Biochemist: The target is a DUF4377 domain-containing protein from Flavobacteriaceae.

Target sequence: MKNLVKYCLPMVLLLVQSNISAQQKMEIQFGEPFTLLNNVSTTIGDKDHPMIIELTDFMEEWGYDAPPEVENRNYYSDVLYTIKIKAKETEKDISFYSSEINQEGDFSVDLMDYKLIILSDNYQNSSASIEMIINHL

Starting binder: NDPNSIDIPRENPPYEVHFRLKVSDNIEVFAGWEAEDYEDGKYGDDPGELEIDVVYKDGSIKTYYVLVYDADEFKEAAKDVVKQAKREEAEAQ

Modelled complex:
């Protein structure tokens, strides 16, 4: 009797560990809104079409439309985002400006068999995030 | 011209452009460009020379000099320098 109880407990623990591991694949599906954090690699999609995506760079850009001797020259300031995508055994980069997001209608980018819909961005001194949807076409 | 890169270009390049990018806790990239000429609200067609500085936390600087025709070419050169700096940092670790 004593030995039987010892063997039953370890087997239950192994079964629980197996179920936990099986539940940890892709949390984010195509068509589902998600937030992409700066320098956080994210896996999305489905089992047959996995995609790895990361906001790799956000570049502050500023300047002027004329030399300093021109009176009333215009200053501008913007942010250029770069997203790295790994899918279908290839790696691609996409870049776009913060100012392009929310310009009259939805902002989207077509890439391979995917459509990236950029919903919003959030930028502060040292961090950035982008809310988006990716559709597999 | 990187076939693995897709850019959404800015339509009206400015006369003077500056970039700052924090690549990592160790690396920051700075760059500046300005047109060679300016006439009647437009800058000229001649290429501008610019500096792209890779600034390390220890205070050292690696500078790239490039000859580019407009702000779009400048951005491509800056992106290439950033990619190279990231690769070199990863290989050093």
């Amino acid at each position: 009797m004593k030995n039987l109880v010892k063997y039953c407990l370890p087997m239950v623990l192994l079964l629980v560990q197996s179920n936990i591991s099986a539940q940890q694949k892709m949390e984010i599906q195509f068509g589902e809104p998600f937030t992409l954090l700066n320098n956080v690699s994210t896996t999305i999609g489905d089992k047959d079409h996995p995609m790895i995506i990361e906001l790799t760079d956000f570049m502050e850009e500023w300047g002027y439309d004329a030399p300093p001797e021109v009176e009333n020259r215009n200053y501008y300031s913007d942010v250029l985002y770069t997203i790295k995508i790994k899918a279908k055994e290839t790696e691609k980069d996409i870049s776009f400006y913060s100012s392009e997001i929310n310009q009259e209608g939805d902002f989207s980018v077509d890439l391979m068999d995917y459509k990236l819909i950029i919903l919003s961005d959030n930028y502060q001194n040292s961090s950035a995030s982008i809310e988006m949807i990716i559709n597999h076409l | 011209n990187d076939p693995n890169s897709i850019d959404i270009p800015r339509e009206n390049p400015p006369y003077e452009v500056h970039f700052r990018l924090k690549v990592s806790d160790n690396i920051e990239v700075f760059a500046g460009w300005e047109a060679e000429d300016y006439e009647d609200g437009k800058y000229g067609d001649d290429p501008g020379e610019l500096e792209i500085d890779v600034v390390y936390k220890d205070g050292s600087i690696k500078t790239y000099y490039v000859l580019v025709y407009d702000a779009d070419e400048f951005k491509e050169a800056a992106k290439d320098v950033v990619k190279q700096a990231k690769r070199e940092e990863a290989e050093a670790q």

Structural biologist: Every structure and outcome here is a computed prediction, not a laboratory measurement.

Biochemist: Does the binder substitution H18→I cost us anything in binding?

Structural biologist: Yes, predicted binding drops, so the starting design remains our reference. H18, in the binder's first strand, makes a backbone hydrogen bond with target W62 and rests against it. The mutant cannot be placed reliably, so its contacts are unknown. Perhaps a flat ring suits that tryptophan better than a branched side chain.

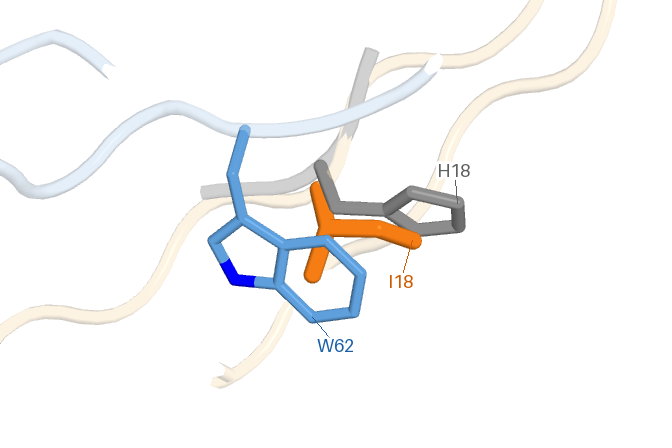
H18→I beside target W62, with the old side chain gray, the new one orange and the target blue. Here and below, any dashes link polar atoms that lie close in one sampled model; only those that persist from model to model count as bonds in the text.

Biochemist: Does binding survive F19→L intact?

Structural biologist: Yes, and it is predicted to improve, making this mutant the reference. Both side chains lie against target M59 and E61 from the first strand. With the partners unchanged, I can only infer that the smaller, more flexible leucine fits them better.

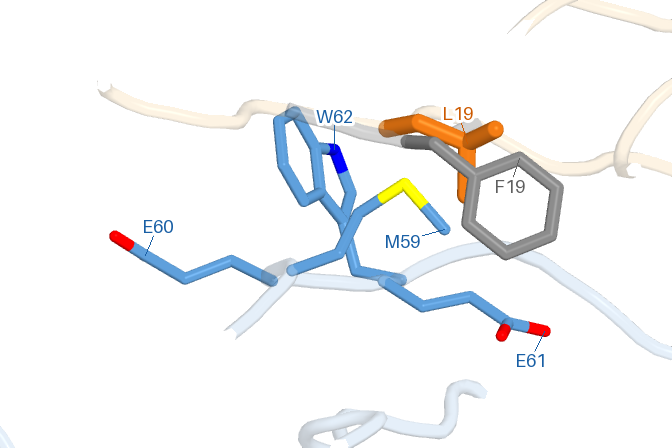
F19→L with target M59, E60, E61 and W62.

Biochemist: Is the K75→G mutant a weaker or stronger partner?

Structural biologist: Weaker, the prediction says. From the binder's helix, K75 forms a salt bridge with target E61 and a hydrogen bond with target Y97. Glycine keeps neither and may also destabilize the helix. The binder's N-terminal loop loses contacts with target D93, S95 and F96 too.

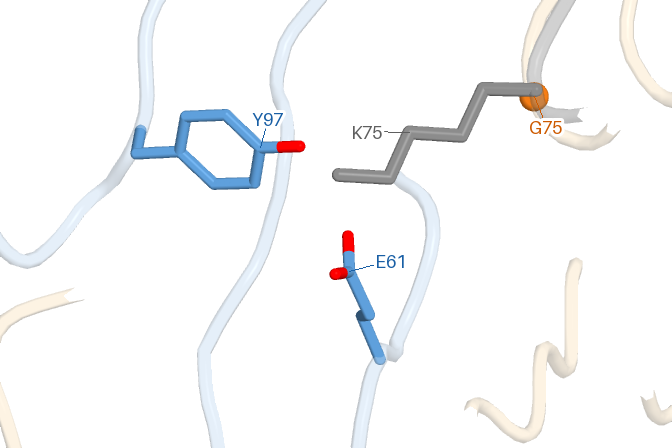
K75→G with target E61 and Y97.

Biochemist: Is there a cost to V17→L?

Structural biologist: No, modelled binding holds, but without a gain we keep valine. This first-strand position trades contact with target E61 for target Y76, while binder R10 loses its salt bridge to E61. The changes may offset each other.

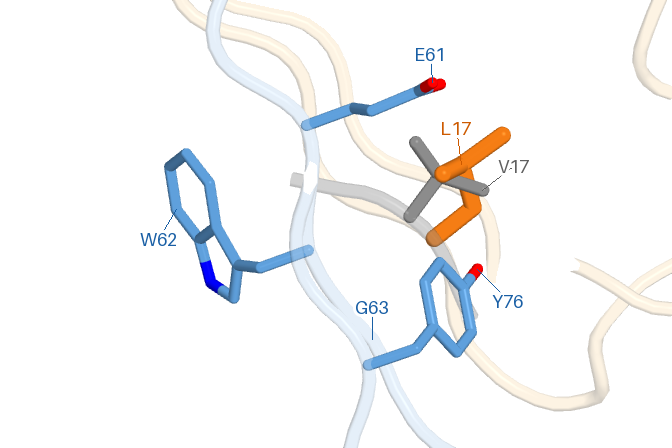
V17→L with target E61, W62, G63 and Y76.

Biochemist: Does binding come through S5→K intact?

Structural biologist: Intact, as modelled, and the reference stays. Either residue in this N-terminal loop position only grazes target D93, so the added positive charge apparently finds no firm partner.

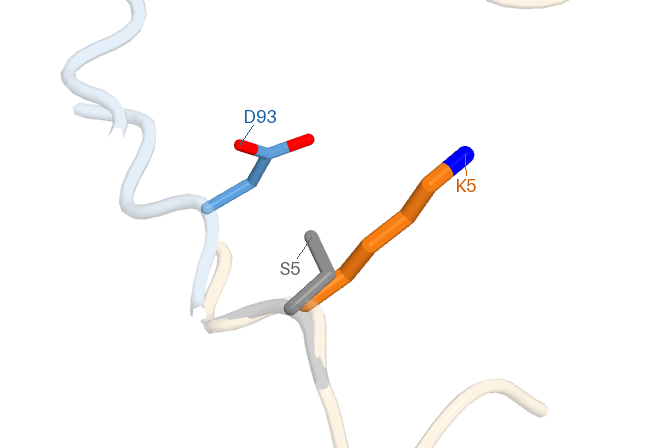
S5→K near target D93.

Biochemist: Does I6→M/R20→G make a weaker or stronger partner?

Structural biologist: A weaker one, by prediction. In the loop, methionine loses I6's backbone hydrogen bonds to target D93 and S95 and its contact with target L111. In the strand, glycine keeps the backbone bond to target E60 but gives up arginine's salt bridge there and its packing against E60 and neighboring W62. Contacts rearrange elsewhere too, and this mutant cannot separate the two substitutions.

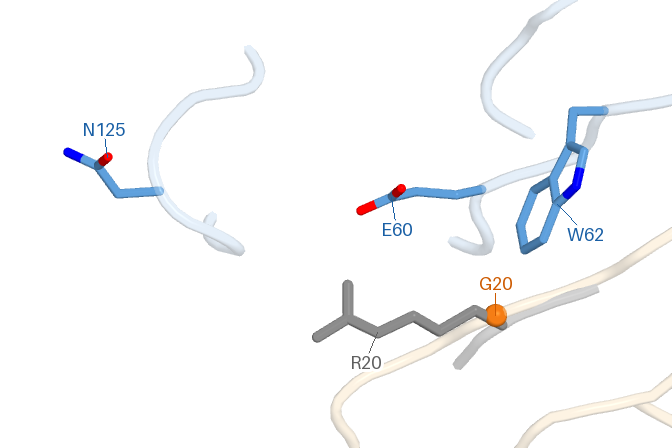
R20→G with target E60, W62 and N125.

Biochemist: Do we lose anything with E16→V?

Structural biologist: Yes, computed binding falls. Valine preserves this strand position's backbone hydrogen bond and packing with target Y64, but cannot replace glutamate's salt bridge to target R73. That missing charge pair is a likely cause, although binder R10 also loses its bridge to target E61.

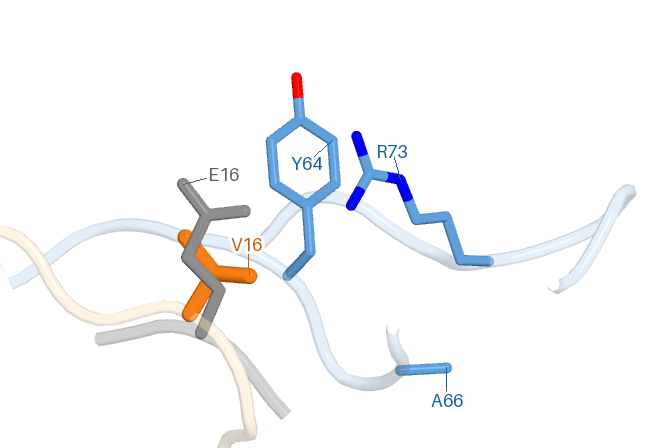
E16→V with target Y64, A66 and R73.

Biochemist: Does binding survive E16→Y/K79→R?

Structural biologist: No, it is predicted to weaken greatly, and the binder shifts on the target. Tyrosine loses both the bridge to target R73 and the backbone bond to target Y64. On the helix, lysine only brushes target L80 and S95, and arginine only brushes M59 and L80. Position 16 looks more suspect, but it isn't isolated here.

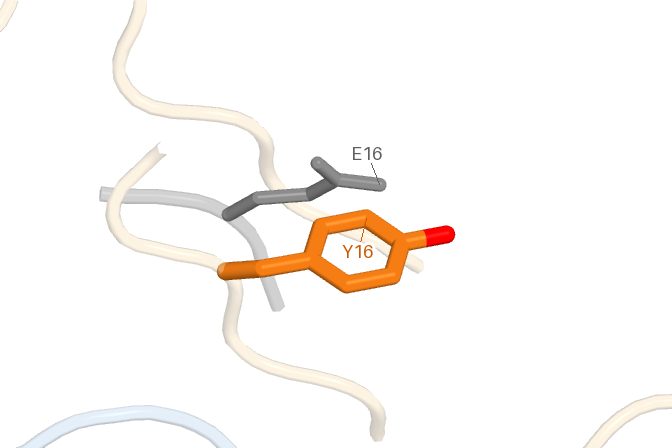
E16→Y, with the old binder superimposed on the new pose.

Biochemist: Is K86→Q weaker or stronger?

Structural biologist: Apparently neither, in the prediction, so lysine stays. Its salt bridge from the helix to target D57 disappears, and glutamine makes no lasting contact. That bridge seems dispensable, as charge pairs exposed to water often are.

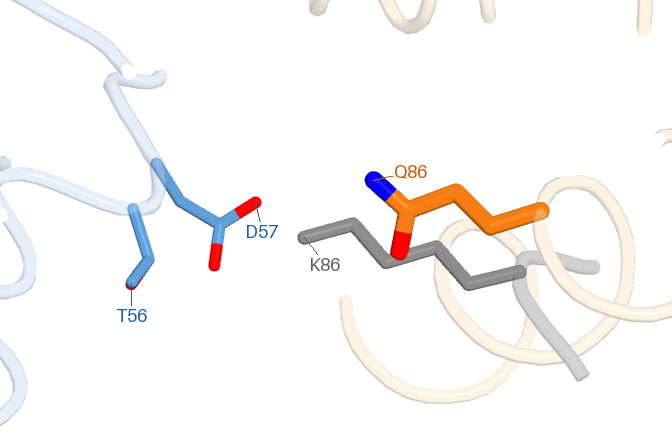
K86→Q with target T56 and D57.

Biochemist: Does Y38→V/K86→N cost us binding?

Structural biologist: Yes, binding is expected to decline. Binder Y38 reaches from a loop to lie against target A66 and P67, contacts the shorter valine loses. Asparagine drops the bridge to target D57. Since glutamine drops it harmlessly, I suspect the lost packing of tyrosine against proline, though neither substitution is tested alone.

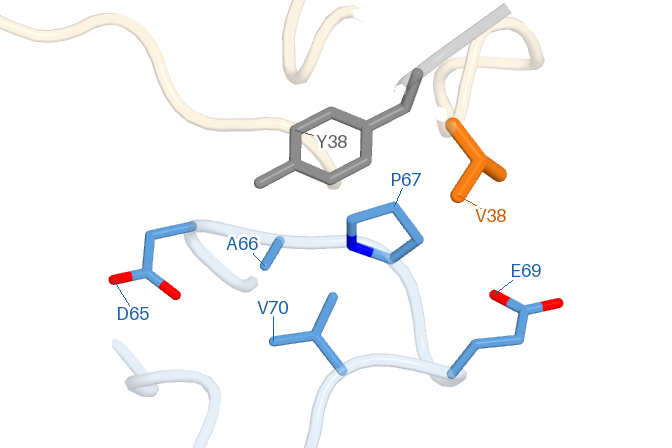
Y38→V with target D65, A66, P67, E69 and V70.

Biochemist: Is binding intact after F74→A/K79→L?

Structural biologist: Yes, and the prediction improves, so both helix substitutions enter the reference. Position 74 has no persistent target contact with either residue, while 79 goes from skimming target L80 and S95 to skimming M59. Elsewhere, binder Y38 gains packing with target D65, and binder K75 with target E61, as some N-terminal contacts vanish. The helix may settle differently, but the contacts don't clearly explain the gain or assign it to either substitution.

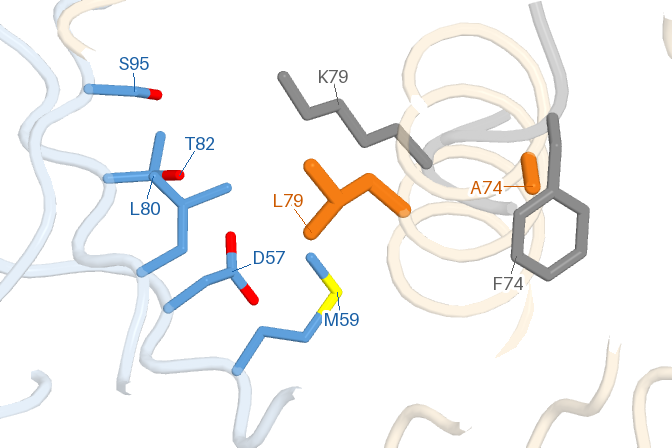
F74→A/K79→L with target D57, M59, L80, T82 and S95.

Biochemist: Is E16→Y alone a weaker or stronger partner?

Structural biologist: Far weaker, as computed. Tyrosine keeps the backbone bond to target Y64 and lies against G63 and Y64, but the salt bridge to target R73 is gone. Valine and tyrosine both remove the charge and both fare worse, suggesting that it matters. Tyrosine's bulk may add to the penalty.

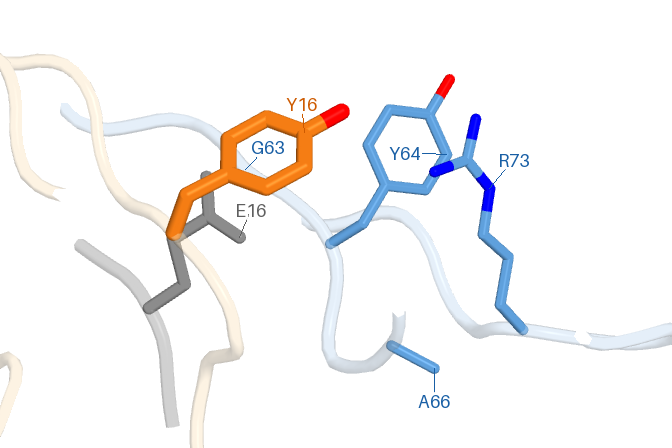
E16→Y with target G63, Y64, A66 and R73.

Biochemist: Do we pay anything for N4→H/R20→N?

Structural biologist: No, predicted binding holds, and the reference is unchanged. Loop position 4 loses only glancing contacts with target D93 and S95. Asparagine at 20 gives up the salt bridge to target E60 and a hydrogen bond to target S126, yet retains the backbone bond to E60 and packing against target W62. Glycine lacks that packing, so it may matter more than the charge.

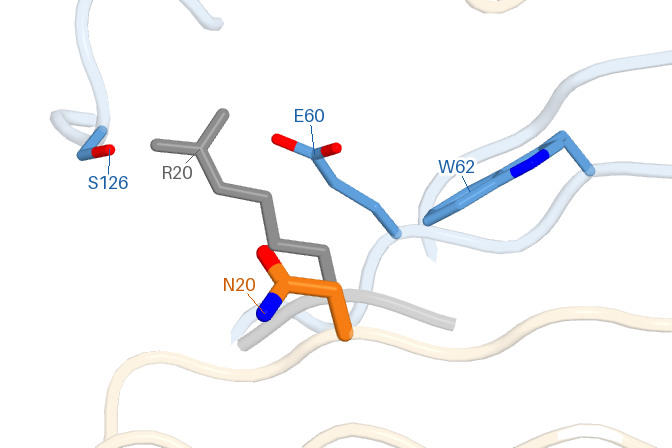
R20→N with target E60, W62 and S126.

Biochemist: Does binding withstand D7→F/L50→I?

Structural biologist: No, modelled binding weakens sharply and the pose moves. Loop residue D7 hardly meets target E100, whereas phenylalanine settles against target L80 and Y97. Position 50, in the third strand, has no stable target contact either way. The N-terminal loop gains hydrogen bonds, but binder R20 loses packing with target E60, and binder Y38 loses hold of target D65. Phenylalanine might pull the binder out of place, or isoleucine might disturb its fold.

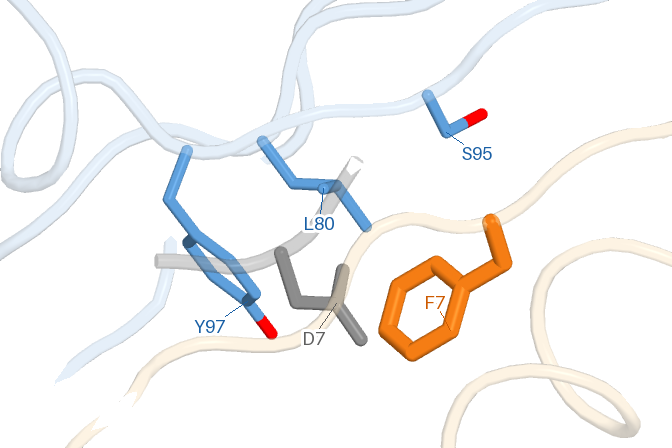
D7→F with target L80, S95 and Y97, the old binder overlaid on the new pose.

Biochemist: Does L21→Q give a weaker or stronger partner?

Structural biologist: Stronger, according to the prediction, and it becomes the reference. Leucine at this first-strand position contacts target M59. Glutamine keeps that contact, extends to target D57 and F58, and hydrogen-bonds to D57. Its amide probably suits a site where an acidic group borders nonpolar ones. On the binder's helix, A78 also replaces K75 against target M59.

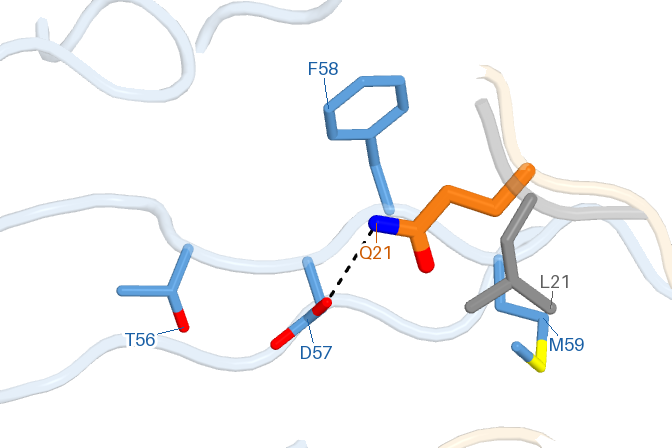
L21→Q with target T56, D57, F58 and M59.

Biochemist: Does D7→F/Q21→L cost anything?

Structural biologist: Yes, predicted binding drops, and the binder repositions. Returning to leucine removes the contacts with target D57 and F58, while position 7 exchanges a faint touch on target S77 for packing against L80 and S95. Undoing the favorable glutamine could explain the drop, though phenylalanine may contribute.

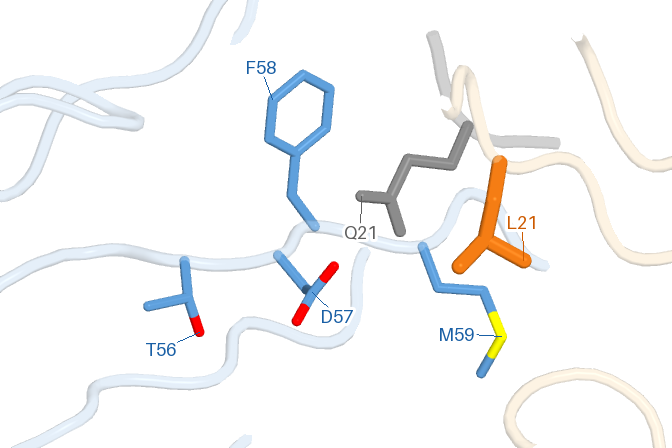
Q21→L with target T56, D57, F58 and M59.

Biochemist: Does binding survive I6→M on its own?

Structural biologist: Yes, it is computed to be about the same, so we keep isoleucine. In this reference I6 rests on target S99, and methionine lets go without a penalty. That points toward R20→G as the trouble in the earlier pair, although the loop's contacts differ between the two backgrounds.

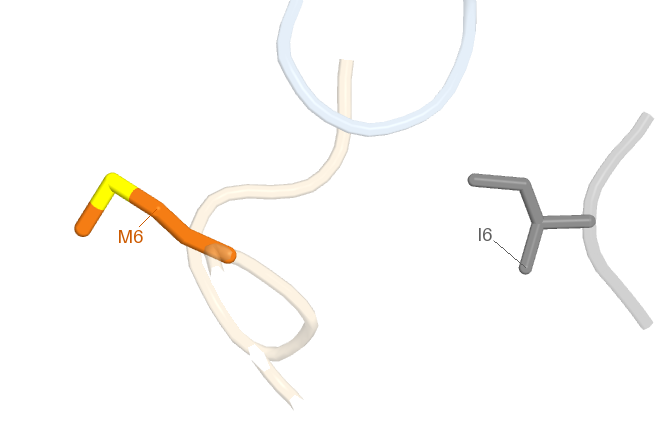
I6→M, with the old binder aligned to the new pose.

Biochemist: Is the D7→F/A78→V mutant weaker or stronger?

Structural biologist: Neither, as modelled, and the reference stands. Position 7 loses its light touch on target S77, and phenylalanine finds no regular partner. Valine on the helix meets target M59 as alanine does, and binder K75 gains packing with target M59 and L80. So phenylalanine at 7 can be tolerated, and extra contacts need not bring a gain.

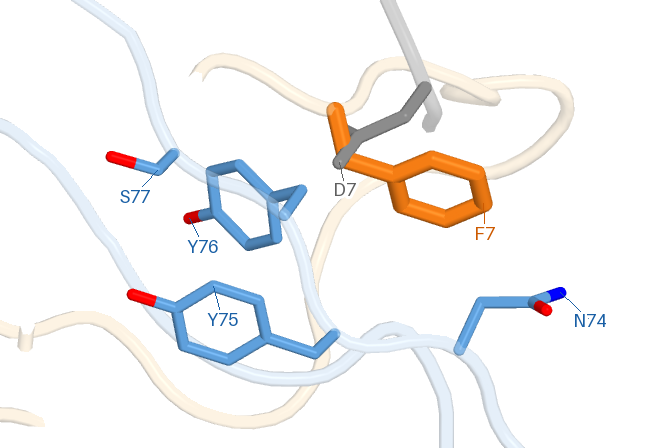
D7→F with target N74, Y75, Y76 and S77.

Biochemist: Does N4→S cost us any binding?

Structural biologist: No cost is predicted, and no benefit, so asparagine stays. Neither residue engages the target consistently from this loop position, which probably explains the indifference.

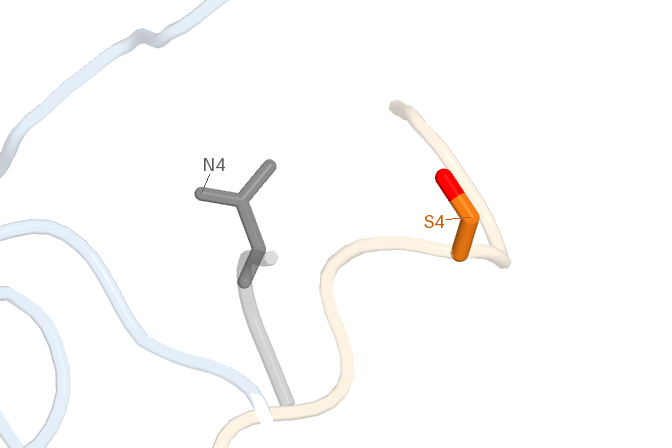
N4→S, with the old binder superimposed on the new pose.

Biochemist: Which design comes out best overall?

Structural biologist: The one carrying F19→L/L21→Q/F74→A/K79→L. Its predicted binding is far better than the starting design's, and its interface is modelled with confidence.

Its sequence: NDPNSIDIPRENPPYEVHLRQKVSDNIEVFAGWEAEDYEDGKYGDDPGELEIDVVYKDGSIKTYYVLVYDADEAKEAALDVVKQAKREEAEAQ

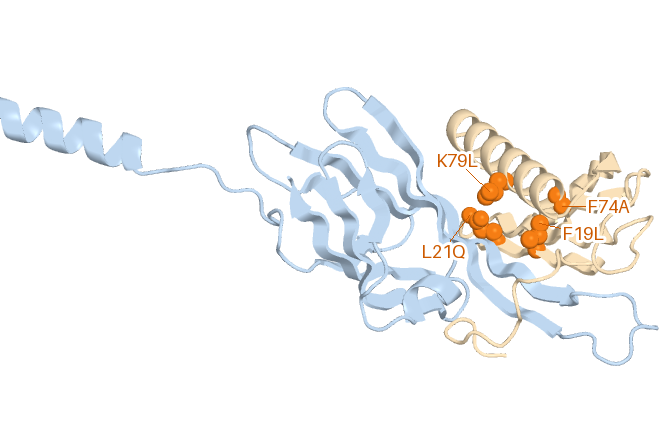
The whole final complex, with the target pale blue, the binder pale orange and the side chains that differ from the start as orange spheres.

Biochemist: So what does this target want from a binder?

Structural biologist: The predictions favor a binder strand, residues 15 to 21, whose backbone pairs with target E60, W62 and Y64. Along it, they prefer glutamate at 16 for target R73, although that bridge is not consistently seen in the final design, and histidine at 18 against target W62. Leucine beats phenylalanine at 19, beside target M59 and E61. Position 20 seems to need a side chain that reaches target W62, charged or not, and glutamine at 21 supplies both packing and a hydrogen bond to target D57.

Around that strand, the predictions favor lysine at 75 for target E61 and Y97, and probably tyrosine at 38 against target P67. Alanine or valine at 78 and leucine at 79 offer nonpolar surfaces to target M59, though the leucine is supported only together with alanine at 74.

They argue against valine or tyrosine at 16, isoleucine at 18, glycine at 75 and probably at 20, and changes that displace the binder. Positions 4 to 6, 17 and 86 each tolerate a substitution with little predicted effect, so a visible contact, even a salt bridge, is not necessarily one the binder needs.